# Interface chemistry of a minibinder against a SiaC family protein

The starting design is a 77-residue, three-helix minibinder that rests its first two helices against a SiaC family regulatory phosphoprotein domain-containing protein from a Flavobacteriales bacterium. All binding verdicts are computed from predicted structures, and nothing here is measured.

Target sequence: MQKLTIINTSKSPSINFNPETGLFEMSGVSLIENTLNFYQPIINWLKSYIKNPSPTTKFIFKLHYSNTSSYKNIYDMLSVVNSIHNNKTNLIVEWYYASDDLDMRSIGEDYQESLNVEFNFIEVDVNNL

Starting design: PDYEQQLLEFFEAFKFLLSKLTSPSRYERAAGNFVKDGARLKREAVADGVDEEEFGALLKSYMDEVAALVEEAIANQ

This is the structural model for those sequences.
């Protein structure tokens, strides 16, 4: 199964998902007007991945901003892998947030609650995000 | 860009988020994020020539519905 790589834009995040290592990084901003066109291929890729996953799957989120419409799409991404958590894979979520961005921290807490999955929240200086 | 469609997508996403959250403070924060996203979208729409009063009225109608849904969610606790 090939890596999923998407180059970021000013309104869409960078995607670097390596199925061999289980390291899935998403970074930048999610301000996409048509979020379904951007996220549906990613969700479909994840549905294929969970058929033969890595023993550990680590999502790494380094988001500067995520609009309301991105919430459901990111929720659906995590839900695909969460469906096999503690079965075929060990799901780990690392949620990075800038020390001055408590709104981003709170968004991560919303995902943690709604998915009932424990996140590792990682505070960083804004220059290191 | 279809700004009215994106505002509808924000509202549908808010309704989904509200259905997953379990505390009044999180309902209120989700509503606040909708308002922030709507305000950003309004600025972009006006910069592209969309009528400010017309889009503002549309945004206000969504904000009123969001407020009503939050009140309903709190009442159903």
């Amino acid at each position: 199964m090939q890596k999923l790589t998407i180059i970021n834009t000013s309104k869409s995040p960078s995607i670097n998902f390596n199925p061999e290592t289980g390291l899935f990084e998403m970074s930048g901003v999610s301000l996409i007007e048509n979020t379904l066109n951007f996220y549906q291929p990613i969700i479909n890729w994840l549905k294929s991945y969970i058929k033969n996953p890595s023993p550990t799957t680590k999502f790494i989120f380094k988001l500067h901003y995520s609009n309301t419409s991105s919430y459901k799409n990111i929720y659906d991404m995590l839900s695909v892998v969460n469906s096999i958590h503690n079965n075929k894979t060990n799901l780990i979520v690392e949620w990075y947030y800038a020390s001055d961005d408590l709104d981003m921290r709170s968004i991560g807490e919303d995902y943690q609650e709604s998915l009932n999955v424990e996140f590792n929240f990682i505070e960083v200086d804004v220059n290191n995000l | 860009p279809d700004y009215e469609q994106q505002l509808l997508e924000f509202f549908e996403a808010f309704k989904f988020l509200l259905s997953k959250l379990t505390s009044p403070s999180r309902y209120e924060r989700a509503a606040g994020n909708f308002v922030k996203d709507g305000a950003r979208l309004k600025r972009e729409a006006v910069a592209d020539g969309v009528d400010e009063e017309e889009f503002g009225a549309l945004l206000k109608s969504y904000m009123d519905e969001v407020a009503a849904l939050v009140e309903e969610a709190i009442a159903n606790q």

On binder helix 1, F10 lies against target N67, T68 and S69, and F16 against target Y71, K72 and Y75. On helix 2, R26, R29 and K36 pair with the target's acidic patch (D103, D110 and E113), while D37 hydrogen-bonds to target T68. Each design is built from, and compared with, the best so far, called the parent sequence.

## The middle of helix 1

The F16→H swap is predicted to be strongly detrimental. Phenylalanine meets target Y71, K72 and Y75, whereas the histidine design cannot be placed reliably. A smaller, polar ring probably suits these tyrosine rings and lysine methylenes poorly.

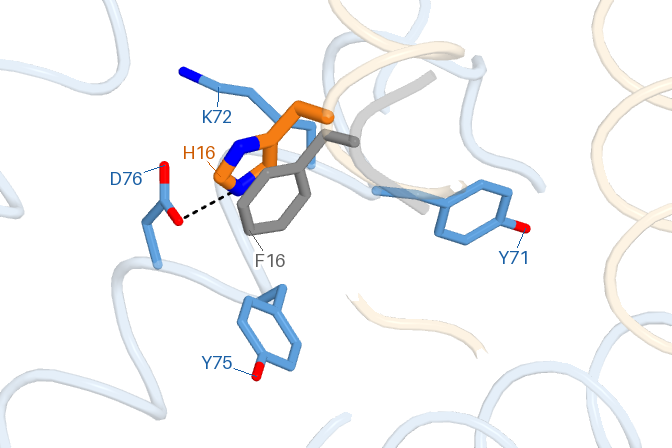
F16→H near target Y71, K72, Y75 and D76, with the old side chain gray, the new one orange and target residues blue. Only one of the repeated predictions is pictured each time, with dashes for its possible hydrogen bonds; the description keeps to bonds found in a majority of the models.

With D2→E and F16→L, the binder is expected to underperform the parent sequence. Its pose is uncertain, leaving open the fate of D2's backbone hydrogen bond to target E33. Leucine is hydrophobic but lacks phenylalanine's broad face, a plausible cost, although either swap could be responsible.

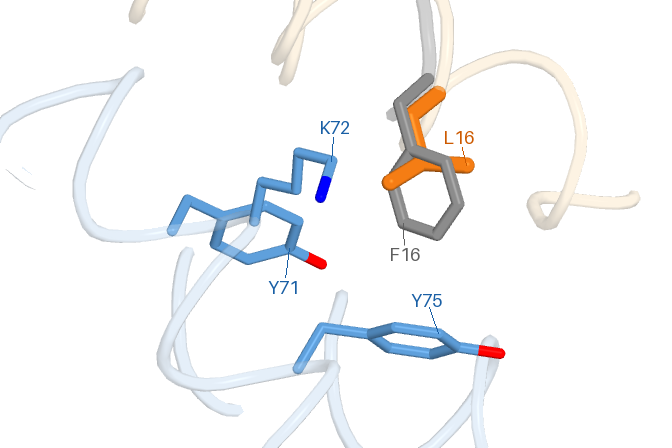
F16→L near target Y71, K72 and Y75.

## Helix 2 and the surroundings of target T68

Predicted affinity increases with S25→D and N33→H, and both enter the parent sequence. Position 25 has no stable target partner before or after. N33 only grazes target T68 and I107, whereas the larger histidine settles against I107; meanwhile, binder R29 loses target S106 and D110. The added packing may explain the gain, but the swaps are not tested separately.

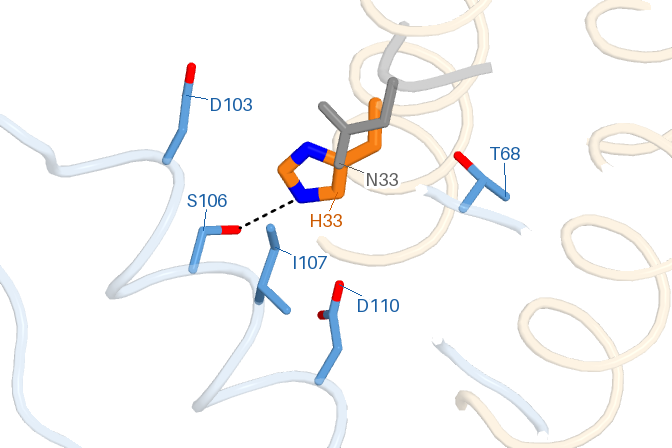
N33→H near target T68, D103, S106, I107 and D110.

For F14→R, the computed binding outlook is strongly negative. F14 only brushes target T68, so direct contacts do not explain why the design lacks a dependable pose. The phenylalanine may instead support the binder's own fold.

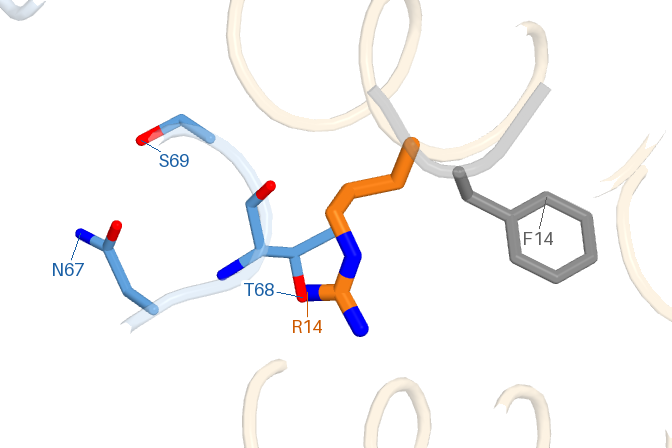
F14→R, laid onto the earlier design's pose, near target N67, T68 and S69.

The pair H33→V and E44→R is modelled as detrimental. Valine meets target Y71 instead of I107, and binder F16 loses Y71. R44 forms a salt bridge with target E33 but brings positive charge close to target K11, which E44 only skims. Repulsion or altered packing could outweigh the new bridge.

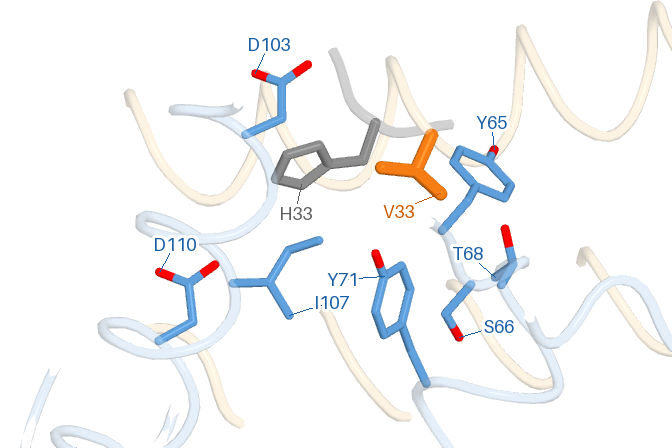
H33→V near target Y65, S66, T68, Y71, D103, I107 and D110.

Carrying H33→M and D37→Y, the binder is predicted to fall far short of the parent sequence. There, H33 touches target I107 and D37 hydrogen-bonds to target Y65 and T68; here, no convincing arrangement emerges. Bulky tyrosine probably cannot reproduce the compact carboxylate's bonds, though methionine may share the blame.

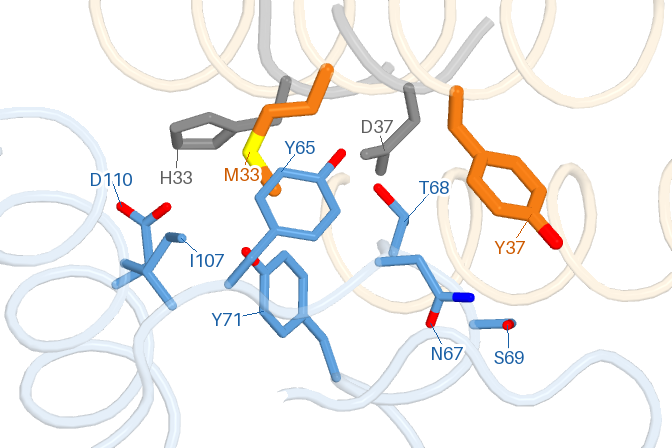
H33→M and D37→Y near target Y65, N67, T68, S69, Y71, I107 and D110.

## The target-facing side of helix 1

Modelled affinity rises sharply with F10→Q, which joins the parent sequence. Phenylalanine simply rests on target N67, T68 and S69. Glutamine still touches N67 and S69 and adds hydrogen bonds to the T68 and S69 backbone, suggesting that this polar site rewards an amide. Binder A13 and L17 also gain contact with target K72, although F16 loses target Y71.

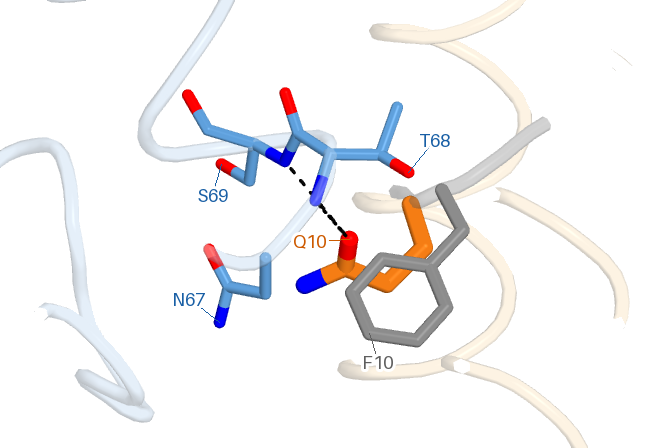
F10→Q near target N67, T68 and S69.

The predicted outlook for L17→I is negative. Leucine reaches target Y71 and K72, but isoleucine keeps only Y71, and binder Q10 loses its bonds to the target backbone. Branching nearer the main chain may shift how the helix sits.

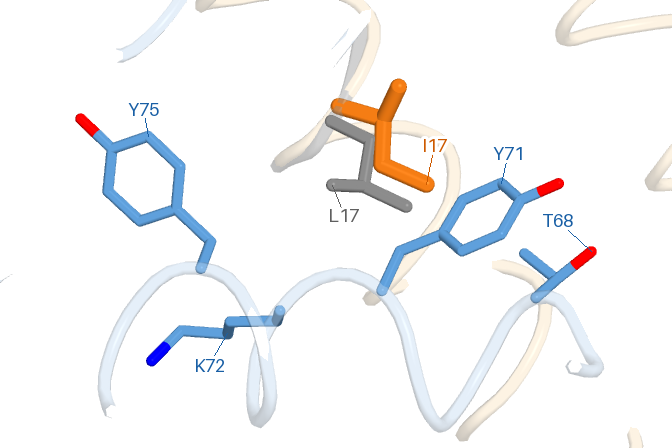
L17→I near target T68, Y71, K72 and Y75.

## The periphery and the acidic patch

The computed verdict on Q5→A with E28→K is beneficial, and both are carried forward. Neither position steadily engages the target before or after, but binder E9 gains hydrogen bonds to target T35 and contact with S69. The effect appears indirect: alanine favors helices, and lysine may complement the target's acidic surface. Neither can be credited alone.

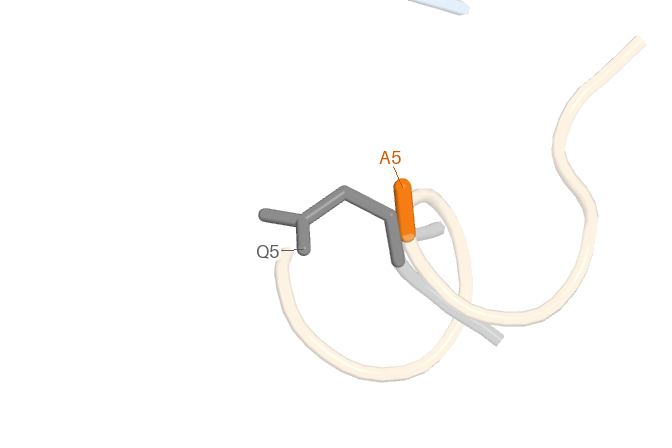
Q5→A, with no target residue close enough to be drawn.

With F14→P and R29→M, the binder is expected to perform far below the parent sequence. No reliable pose results. F14 has little target contact, but proline probably disrupts helix 1. Methionine cannot keep the salt bridge to target D110 that R29, again beside target S106, makes in this parent. Either swap could account for the loss.

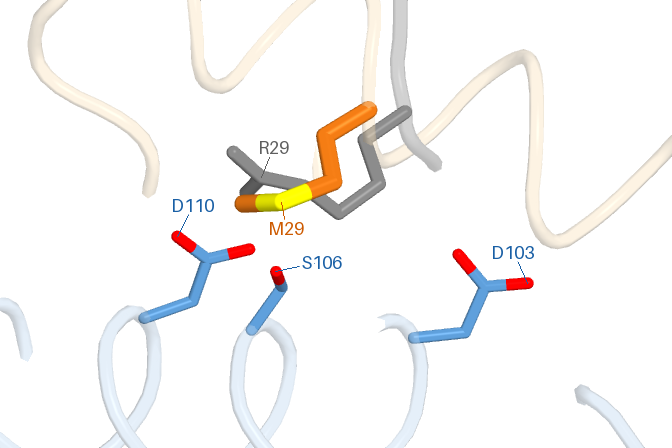
R29→M near target D103, S106 and D110.

Predicted affinity is roughly maintained with S23→T and S61→K. Position 23 lies in a loop and position 61 in helix 3, and neither holds a lasting target contact in either form. The parent sequence is unchanged.

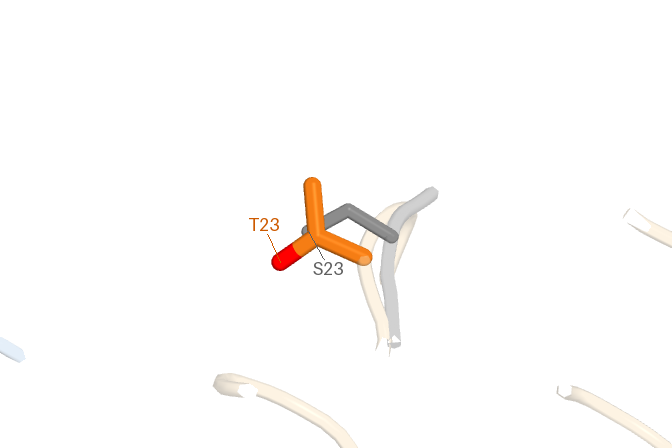
S23→T, with no target residue near enough to be shown.

For P1→K, the modelled outlook is neutral. The terminal proline scarcely reaches target E33, and lysine finds no steady partner despite its complementary charge. The swap is not retained.

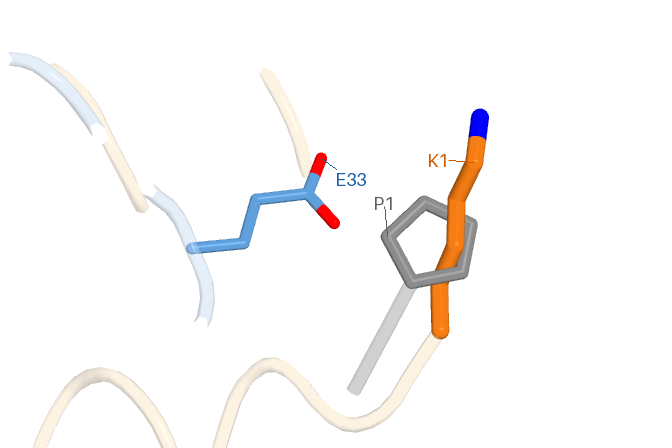
P1→K near target E33.

## Helix 1 along target N67 to Y75

K20→D is predicted to be highly detrimental. Like lysine, aspartate touches target Y75, and it even adds a hydrogen bond there. However, binder A13, L17 and L21 lose contact with target K72, Y71 and D110, respectively. The short, acidic side chain may gain its bond at the expense of broader packing.

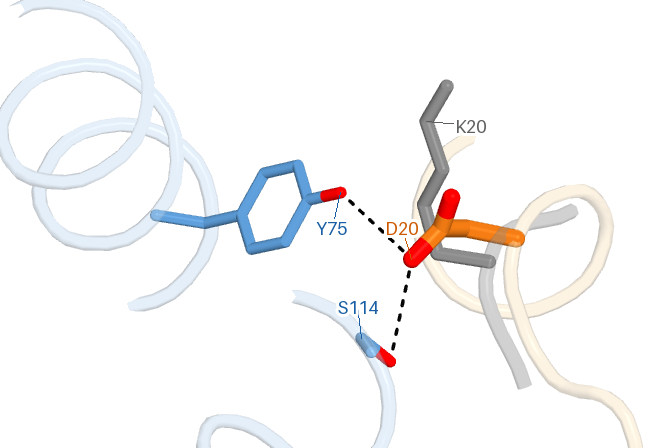
K20→D near target Y75 and S114.

The Q10→K binder is expected to underperform the parent sequence by a wide margin. Lysine forms a salt bridge with target E33 and keeps a hydrogen bond to S69, but forfeits glutamine's bonds to the T68 and S69 backbone. Its side chain can donate hydrogen bonds but cannot accept them, which may explain the mismatch.

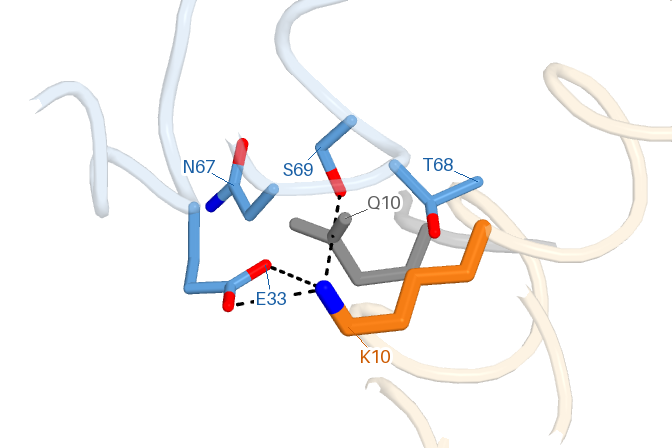
Q10→K near target E33, N67, T68 and S69.

Computed affinity drops steeply with F16→S. Phenylalanine spans target K72 and Y75 in this parent, whereas serine reaches only K72; binder H33 also loses target S66 and N67. As with histidine, the result suggests a need for a large nonpolar surface here.

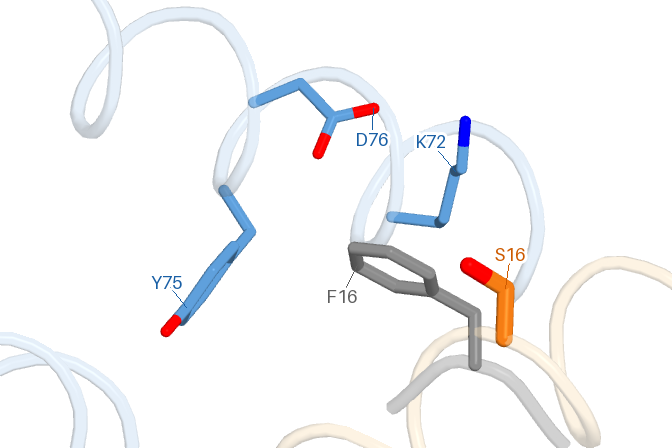
F16→S near target K72, Y75 and D76.

The predicted binding outlook for Q10→Y is negative, so glutamine stays. Tyrosine covers target N67, T68 and S69 and hydrogen-bonds to N67, but, like phenylalanine and lysine, misses the backbone bonds that appear to distinguish glutamine.

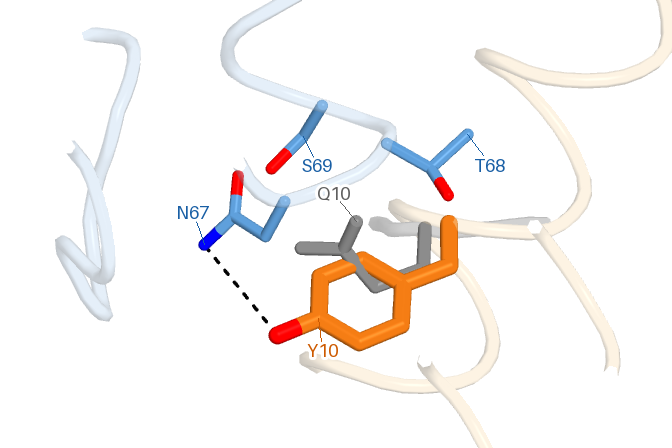
Q10→Y near target N67, T68 and S69.

## The whole interface

The best design carries Q5→A, F10→Q, S25→D, E28→K and N33→H. Its interface is modelled with confidence, and it is predicted to bind far better than the starting design.

Final design: PDYEAQLLEQFEAFKFLLSKLTSPDRYKRAAGHFVKDGARLKREAVADGVDEEEFGALLKSYMDEVAALVEEAIANQ

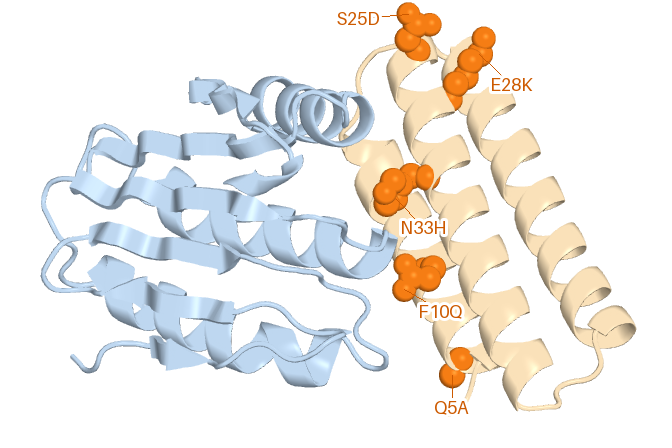
The final complex, with the target pale blue, the binder pale orange and side chains that differ from the start as orange spheres.

On binder helix 1, the predictions favor glutamine at position 10, bonded to the backbone of target T68 and S69. They also favor phenylalanine at 16, leucine at 17 and lysine over aspartate at 20, which together cover target Y71, K72 and Y75.

On helix 2, the favored design places H33 and D37 in a hydrogen-bond network with target Y65, S66 and T68, and sets basic R26, R29 and K36 against the acidic patch. This evidence is less direct, since positions 29, 33 and 37 change only alongside other swaps, and 26 and 36 are never varied.

The predictions disfavor lysine or aromatic rings at binder position 10, polar replacements at 16, isoleucine at 17, and arginine or probably proline at 14. They also caution against adding a salt bridge or hydrogen bond when it costs existing packing or bonds to the target backbone.